# Designing a nanobody against KhpA

The target is the bacterial RNA-binding protein KhpA.

Target sequence: MPELVRTIVQALADQPDAVAVTELDRGRMKVIQLKVSSEDLGRVIGRDGRVANAIRALLDAAPGHDRWKLEIVD

Starting nanobody (the binder), numbered sequentially along its chain: QVQLQESGGGLVQAGGSLRLSCAASGRTFDIQLMGWFRQAPGKEREFVATIILDGGSTYYTDSVKGRFTISRDNAKNTVYLQMNSLKPDDTAVYYCAALDFFYSPVYLAEYYQYWGQGTQVTVSS

Folding the sequences together gives this model.
């Protein structure tokens, strides 16, 4: 899932080289920590969180047993 | 799929206290942030306070620090805003908001996914 999220976010970003994706394991769930440039936050989150919500929905549909959380930082 | 319901607003004299509650229902186990925004007549909605549900970290706008306290009930999907030493400038509709992902910085209202209907707080002089 982290590489899929990286690919999606890099396609949205004006500064794709600034995109960093880190996986953290917090026991019952895994966390995708997504770092983007401050200029790209609006593109990645979307109005009312619509883009981030779509990424979140993709993670919910992920095959396997993992449960994913999304964190977005600048 | 998440519904937020505020309660606890009302009319209070300056210097008084109120406690707001926000109950979340629906698909709540994924919620990562809950917080409060307020909107006074003729002004933009402004950040008041947010709590990160995992770990309990809190954030406040400067004008309420030391007077307002955000807290949560771990057994319920409910957050509270204790408002002490209220001033007429605190008069506003207070809105509960939530995210099912962590977002930094937490004070930008335009990115919050779920909103309550608001509860009026009026502070008389």
């Amino acid at each position: 899932m982290p590489e899929l999220v990286r690919t999606i976010v890099q396609a949205l970003a004006d500064q794709p080289d600034a995109v960093a994706v880190t996986e953290l394991d917090r026991g019952r769930m895994k966390v995708i920590q997504l770092k983007v440039s401050s200029e790209d936050l609006g593109r990645v989150i979307g109005r009312d969180g619509r883009v981030a919500n779509a990424i979140r929905a993709l993670l919910d549909a992920a095959p396997g047993h993992d449960r994913w959380k999304l964190e977005i930082v600048d | 799929q998440v519904q937020l319901q505020e309660s606890g607003g009302g009319l209070v004299q300056a210097g008084g206290s109120l406690r707001l509650s926000c109950a979340a229902s629906g698909r709540t186990f994924d919620i990562q942030l809950m917080g409060w925004f307020r909107q006074a007549p003729g002004k933009e909605r402004e950040f008041v306070a947010t709590i990160i549900l995992d770990g309990g970290s809190t954030y406040y706008t400067d004008s309420v620090k030391g007077r307002f306290t955000i807290s949560r009930d771990n057994a319920k999907n409910t957050v509270y805003l204790q408002m002490n030493s209220l001033k007429p400038d605190d008069t506003a509709v207070y809105y509960c908001a939530a995210l099912d992902f962590f977002y930094s910085p937490v004070y930008l209202a335009e990115y919050y996914q779920y909103w309550g209907q608001g509860t009026q707080v009026t502070v008389s002089s």

Every structure and binding outcome described here was computed, not measured.

## Trial 1: D100Q/S104N

With D100Q/S104N, the modelled interface deteriorated relative to the starting design, the first parent. In the binder's CDR3, Asp100 had only grazed target Asn53 and Arg56, while Ser104 had paired its backbone with target Ile72 and rested against Val73. The variant could not be placed reliably, leaving the cause unclear.

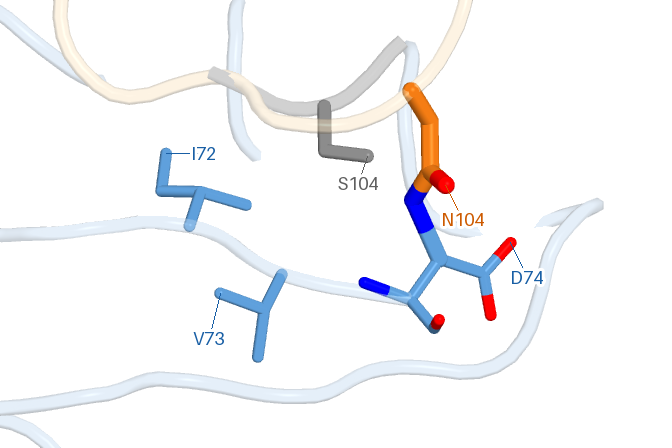
S104N beside target Ile72, Val73 and Asp74, with the old side chain gray, the new one orange and target residues blue. The close-ups each come from a single predicted structure, whose polar contacts are dashed; the text goes by what most predictions agree on, which may be fewer bonds.

## Trial 2: F102Y/P105R

The CDR3 swaps F102Y/P105R were predicted to weaken binding. Binder Phe102 had lain along a target strand, hydrogen-bonding backbone to backbone with Leu70 and Ile72 and touching Glu71 and Val73. Binder Pro105 had just reached target Asp74. No dependable structure emerged to show whether the added hydroxyl or the long, charged arginine was responsible.

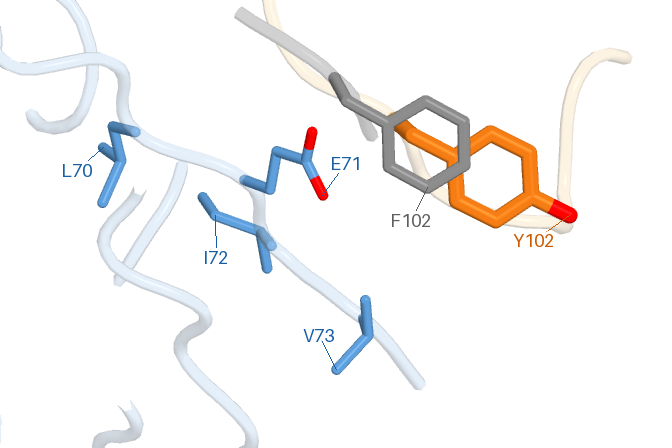
F102Y with target Leu70 through Val73.

## Trial 3: Y103F/P105R

Y103F/P105R was predicted to stabilize the complex greatly and became the parent. Binder Tyr103 had leaned on Leu41 and Ile45 of a target helix. Phe103 instead lay against Ile45 and Ile72, a nonpolar surface that plausibly suits a ring without a hydroxyl.

Where the binder's proline had made little contact, Arg105 formed a salt bridge with target Asp74, hydrogen-bonded to Ser38 and covered Leu41. Arginine can do all this because its charged tip sits on a long hydrocarbon stem. Binder Ser104 also gained a hydrogen bond to the target's Asp74 backbone. Neither swap was tested alone, so the credit belongs to the pair.

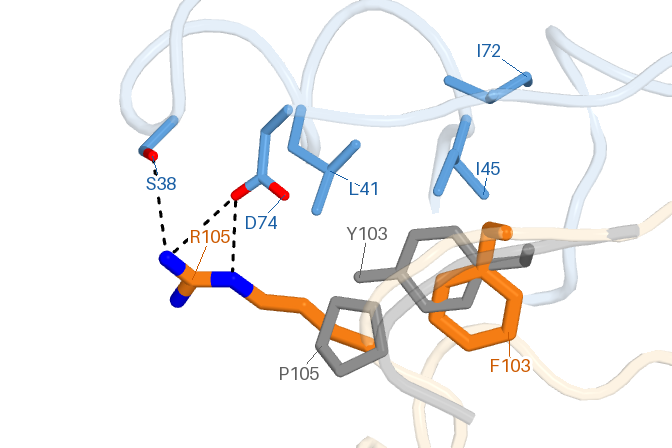
Y103F/P105R among target Ser38, Leu41, Ile45, Ile72 and Asp74.

## Trial 4: D54N/F102W

D54N/F102W left the nanobody far less likely to bind, by the model. Asp54, in the binder's CDR2, had formed salt bridges with target Arg26 and Lys69, which neutral asparagine cannot do. Tryptophan put a larger ring beside the target strand. Either could have mattered, but the variant's position was too uncertain to tell.

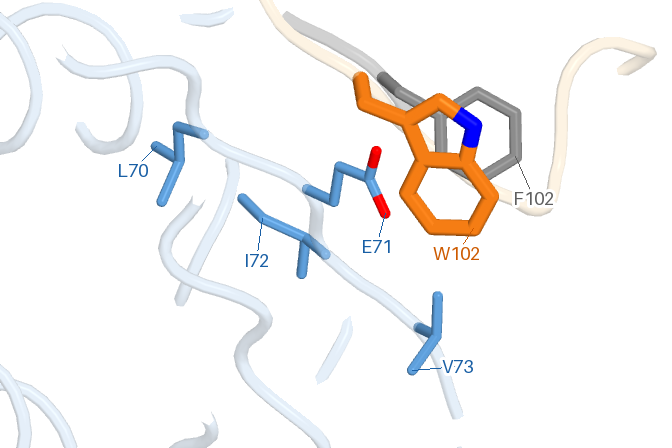
F102W laid onto the parent's pose, beside target Leu70 through Val73.

## Trial 5: Q32R/Y111E

Q32R/Y111E was predicted to be strongly deleterious. Gln32, in the binder's CDR1, had touched target Lys69. In CDR3, binder Tyr111 had covered target Gly42, Ile45, Gly46 and Arg47 and made a backbone hydrogen bond with Gly49. With no reliable pose, the explanation is conjecture: arginine may have been repelled by the lysine, and glutamate may be a poor substitute for a flat ring over glycines.

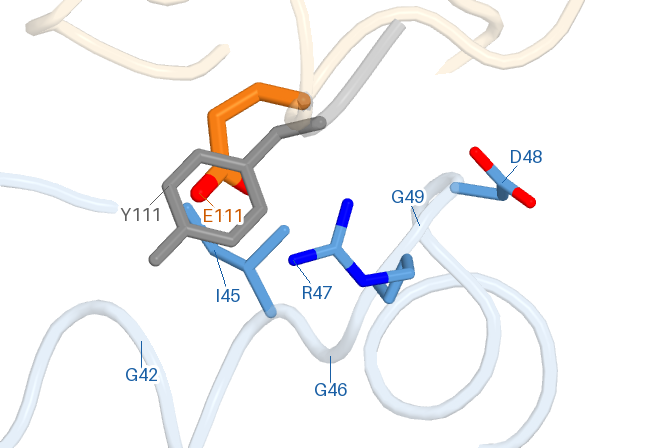
Y111E laid onto the parent's pose, near target Gly42 and Ile45 through Gly49.

## Trial 6: D100Y/S104H

The modelled interface deteriorated sharply with D100Y/S104H. In the parent, binder Asp100 had rested against target Arg56 and bonded to it through its own backbone. Binder Ser104 had fitted along target Ile72 and Val73 and hydrogen-bonded to Asp74. Rings may have crowded these positions, although the model gave no trustworthy arrangement to confirm it.

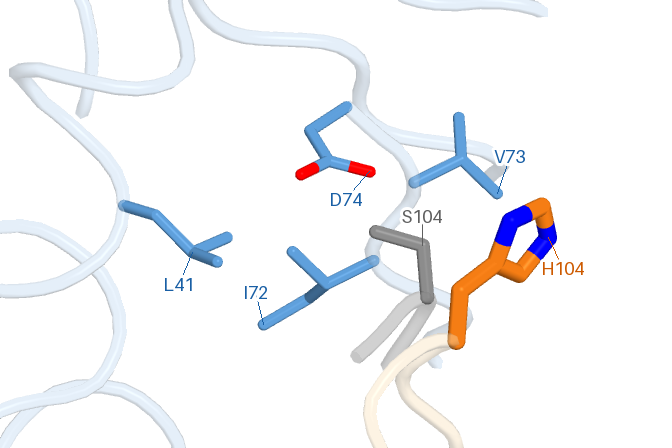
S104H with target Leu41, Ile72, Val73 and Asp74.

## Trial 7: I31L/D100Q

The I31L/D100Q variant was predicted to bind more tightly, and both swaps were carried forward. Binder position 31, in CDR1, had no persistent target contact before or after. Binder Gln100 kept the aspartate's contacts with target Arg56 and added a hydrogen bond to it, perhaps through the longer reach of its amide. Neighboring Phe101 gained contact with target Asn53 and Arg56.

The contacts point to Gln100, but Leu31 may have helped indirectly. D100Q had also appeared in trial 1, with another partner and parent: a poor pair does not condemn each member.

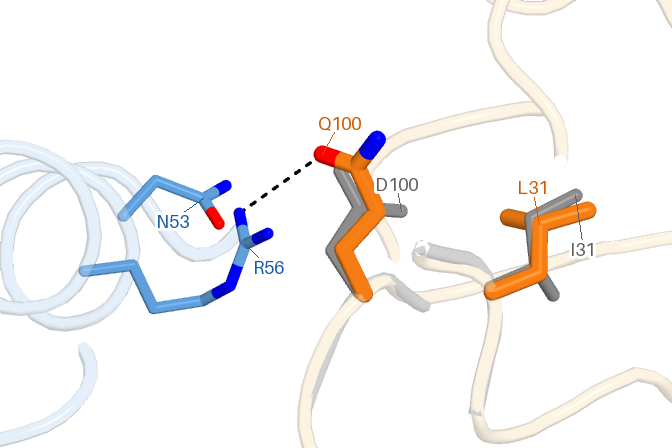
I31L/D100Q with target Asn53 and Arg56.

## Trial 8: Q100D/R105F

Q100D/R105F was predicted to destabilize the complex severely. Restored to aspartate, binder position 100 only brushed target Asn53 and Arg56. Phe105 touched target Leu41, Val73 and Asp74 but could not reproduce arginine's bonds to Ser38 and Asp74.

Salt bridges from binder Asp30 to target Arg56 and from binder Asp54 to target Arg26 also disappeared. The polar losses apparently outweighed a new hydrogen bond from binder Tyr111 to the target's Gly42 backbone.

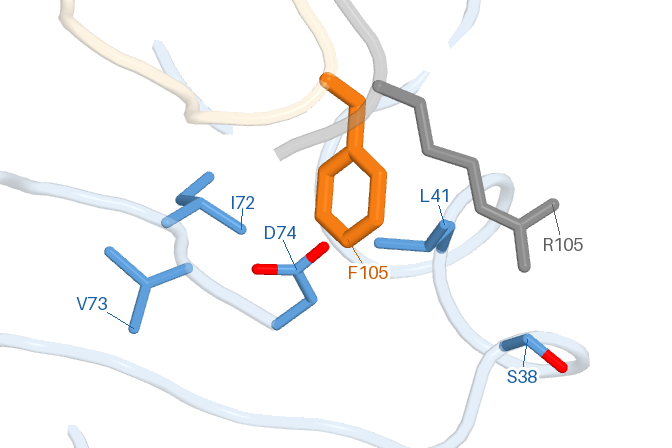
R105F among target Ser38, Leu41, Ile72, Val73 and Asp74.

## Trial 9: Q32V/L108I

Q32V/L108I was predicted to be about neutral, and the parent was retained. The shorter binder Val32 scarcely reached target Lys69, which glutamine had touched, and binder position 108 in CDR3 had no lasting contact with either side chain. Binder Asp54 lost its salt bridges to target Arg26 and Lys69 at no evident cost, suggesting that they were not essential.

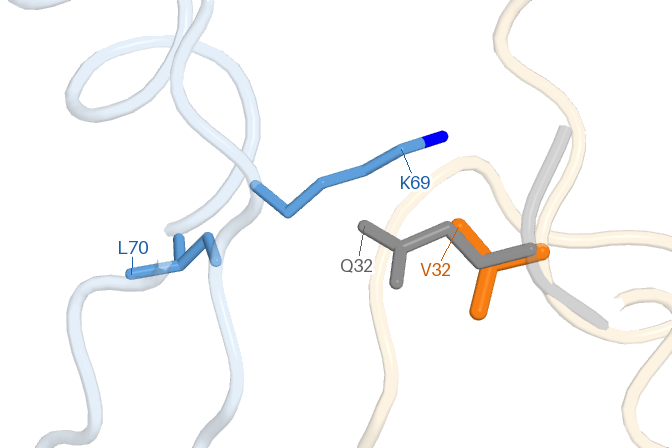
Q32V near target Lys69 and Leu70.

## Trial 10: F102L/F103T

Predicted binding was much weaker with F102L/F103T. Binder Phe102 had lain against target Glu71, and Phe103 against Ile45 and Ile72. The variant had no convincing placement, but small, polar threonine would be expected to cover that hydrophobic patch poorly. Leucine's share of the loss could not be separated.

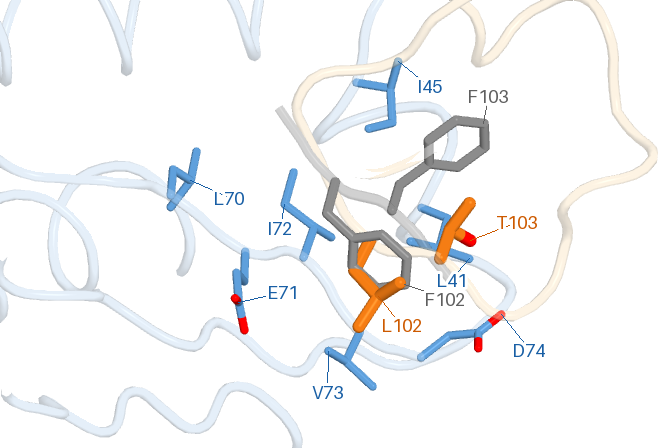
F102L/F103T with target Leu41, Ile45 and Leu70 through Asp74.

## Trial 11: F102L/S104N

By the model, F102L/S104N made binding far less likely. Binder Leu102 preserved the backbone pairing and the contact with target Glu71. Binder Asn104 kept most of serine's interactions but lost the bond to the target's Asp74 backbone.

Binder Arg105 gained packing against target Asp74, while binder Phe101 left target Asn53 and Arg56, and binder Asp54 lost its bridge to target Arg26. The loop may have shifted, though these modest changes do not fully explain so large a decline.

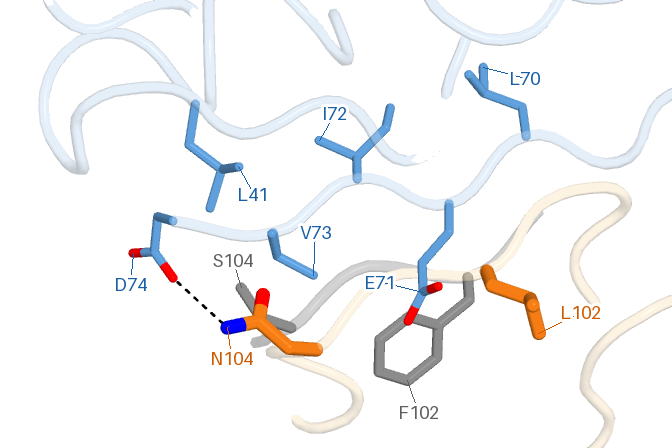
F102L/S104N with target Leu41 and Leu70 through Asp74.

## Trial 12: F101V/Y112K

For the CDR3 swaps F101V/Y112K, the prediction was strongly deleterious. Binder Phe101 had nestled between the target's helices and strand, touching Ile45, Gly49, Ala52, Asn53, Arg56, Leu70 and Ile72. Binder Tyr112 had merely skimmed target Asp48. Valine probably left much of the pocket empty, but no credible pose was available and the lysine may also have contributed.

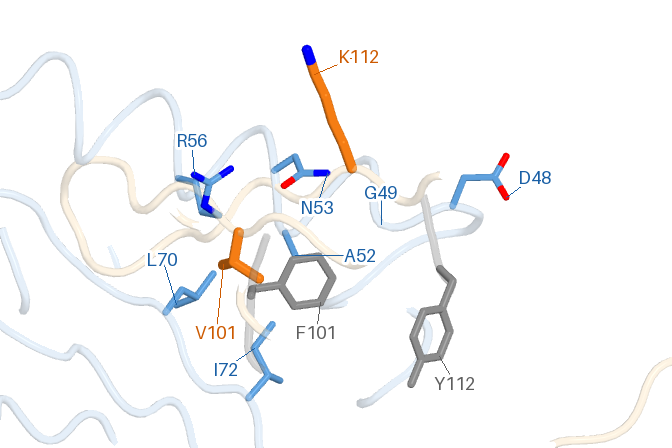
F101V/Y112K laid onto the parent's pose, with target Asp48, Gly49, Ala52, Asn53, Arg56, Leu70 and Ile72.

## Trial 13: F101I/F102L

F101I/F102L caused a large deterioration in the modelled interface. Binder Ile101 reached only target Ala52, Arg56 and Ile72, whereas Leu102 kept the parent's strand contacts. The binder also lost Asp54's bridge to target Lys69, Gln100's backbone bond to target Arg56 and Arg105's bond to target Ser38. Like trial 12, this suggests that the pocket needs a broad ring, although F102L clouds the comparison.

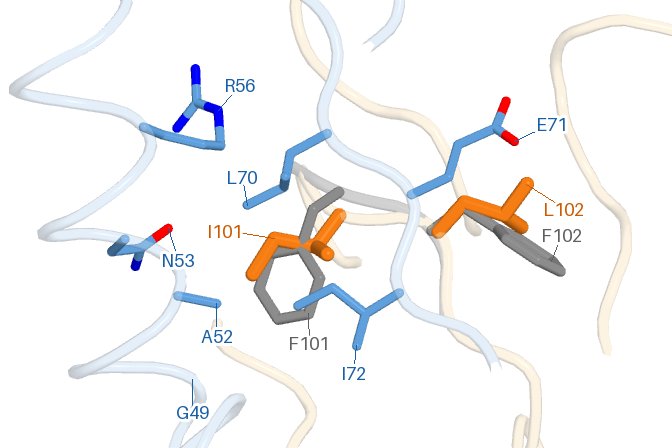
F101I/F102L among target Gly49, Ala52, Asn53, Arg56 and Leu70 through Ile72.

## Trial 14: D54S/F102Y

The D54S/F102Y variant was predicted to bind far more weakly. Binder Ser54 gave up the salt bridges to target Arg26 and Lys69 and made no stable contact. Binder Tyr102 kept the strand pairing and added target Val73, but Phe101 lost target Asn53 and Arg56. Since the same bridges vanished harmlessly in trial 9, their loss alone is an incomplete explanation.

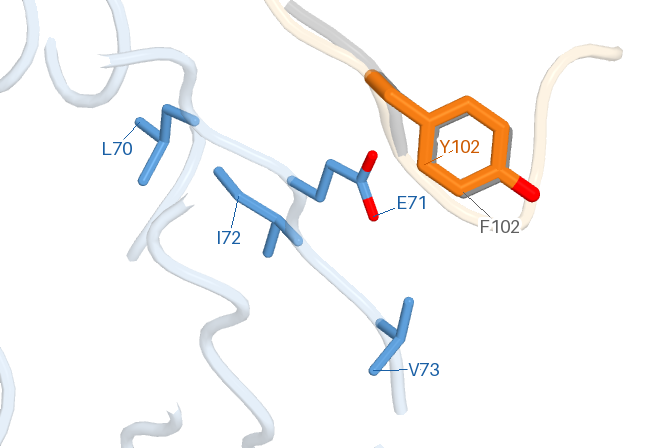
F102Y beside target Leu70 through Val73.

## Trial 15: F29Y/F102M

Swapping in F29Y/F102M was predicted to destabilize the complex. Tyr29, in the binder's CDR1, lay against target Arg67 just as phenylalanine had, and Met102 retained the strand contacts. Only binder Phe101's contact with target Asn53 was lost, so the contacts say little about the cause.

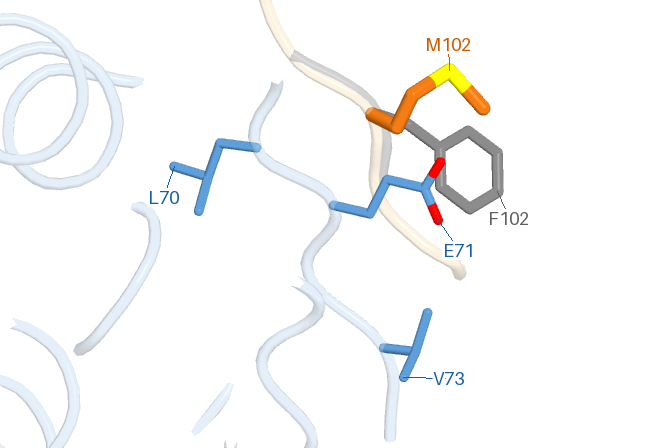
F102M with target Leu70, Glu71 and Val73.

## Trial 16: D30F/Y112F

D30F/Y112F sharply lowered the modelled likelihood of binding. In CDR1, binder Phe30 traded aspartate's salt bridge with target Arg56 for packing against Arg56 and Asp60. Binder Phe112, like tyrosine, hardly reached target Asp48.

Binder Gln100 lost a hydrogen bond to target Arg56, and binder Phe101 withdrew from target Asn53 and Arg56. New packing of binder Phe29 against target Met29, and of binder Gln113 against target Asn53, did not compensate. Asp30 may have held the arginine in place for its other partners.

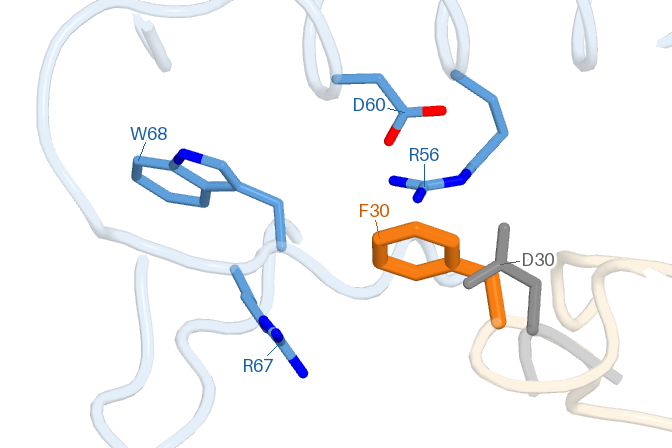
D30F near target Arg56, Asp60, Arg67 and Trp68.

## Trial 17: F29W/F102W

F29W/F102W was predicted to be deleterious. Despite its size, binder Trp29 made less contact with target Arg67 than phenylalanine had. Binder Trp102 kept the strand pairing and added target Val73, while binder Asp54 lost its bridge to target Arg26. Extra ring area brought no net predicted benefit.

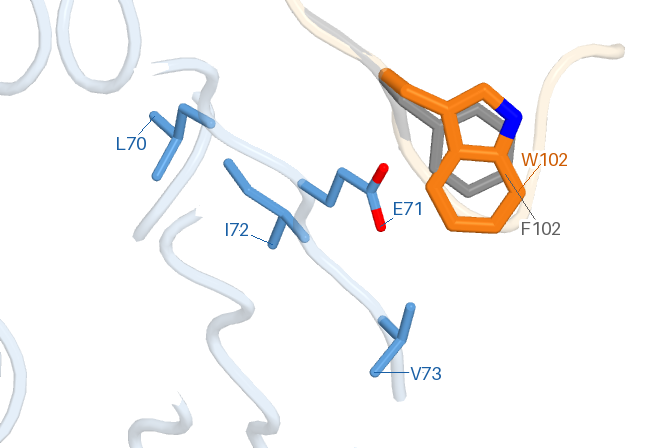
F102W alongside target Leu70 through Val73.

## The final design

The best design was the parent from trial 7, carrying I31L/D100Q/Y103F/P105R. It was predicted to bind far more tightly than the starting nanobody, with moderate confidence in the modelled interface.

Final sequence: QVQLQESGGGLVQAGGSLRLSCAASGRTFDLQLMGWFRQAPGKEREFVATIILDGGSTYYTDSVKGRFTISRDNAKNTVYLQMNSLKPDDTAVYYCAALQFFFSRVYLAEYYQYWGQGTQVTVSS

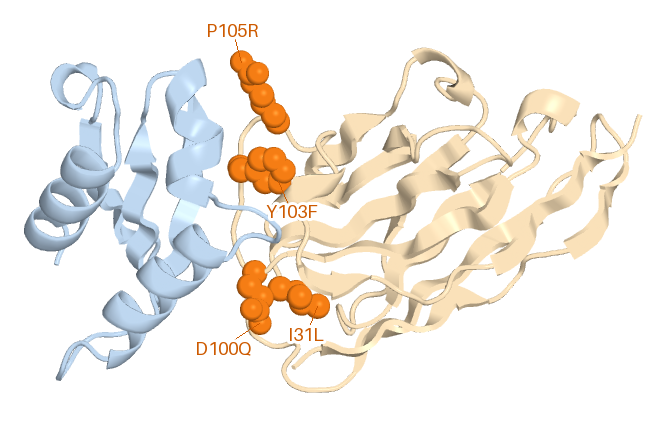
The whole final complex, with the target pale blue, the binder pale orange and side chains that differ from the start as orange spheres.

## What KhpA wants from a binder

The predictions favor a CDR3 whose backbone pairs with the target strand at Leu70 and Ile72. On the binder, they favor Phe101 in the pocket between helices and strand, and Phe103 over target Ile45 and Ile72. Phenylalanine also appears preferable at binder position 102: every variant replacing it fared worse, though always alongside a second swap.

Around this core, the models favor a small binder Ser104 near target Asp74, and a long, positive Arg105 reaching target Ser38 and Asp74. Binder Asp30 and Gln100 supply charge and hydrogen bonding for target Arg56, while binder Tyr111 covers the target's glycine-rich patch. Binder Asp54 complements target Arg26 and Lys69, but its bridges seem less critical.

The predictions discourage shrinking the core rings, enlarging binder position 104, putting an acid at 111, or trading the charges at 30 and 105 for aromatic bulk. Because all swaps came in pairs, each preference remains an inference.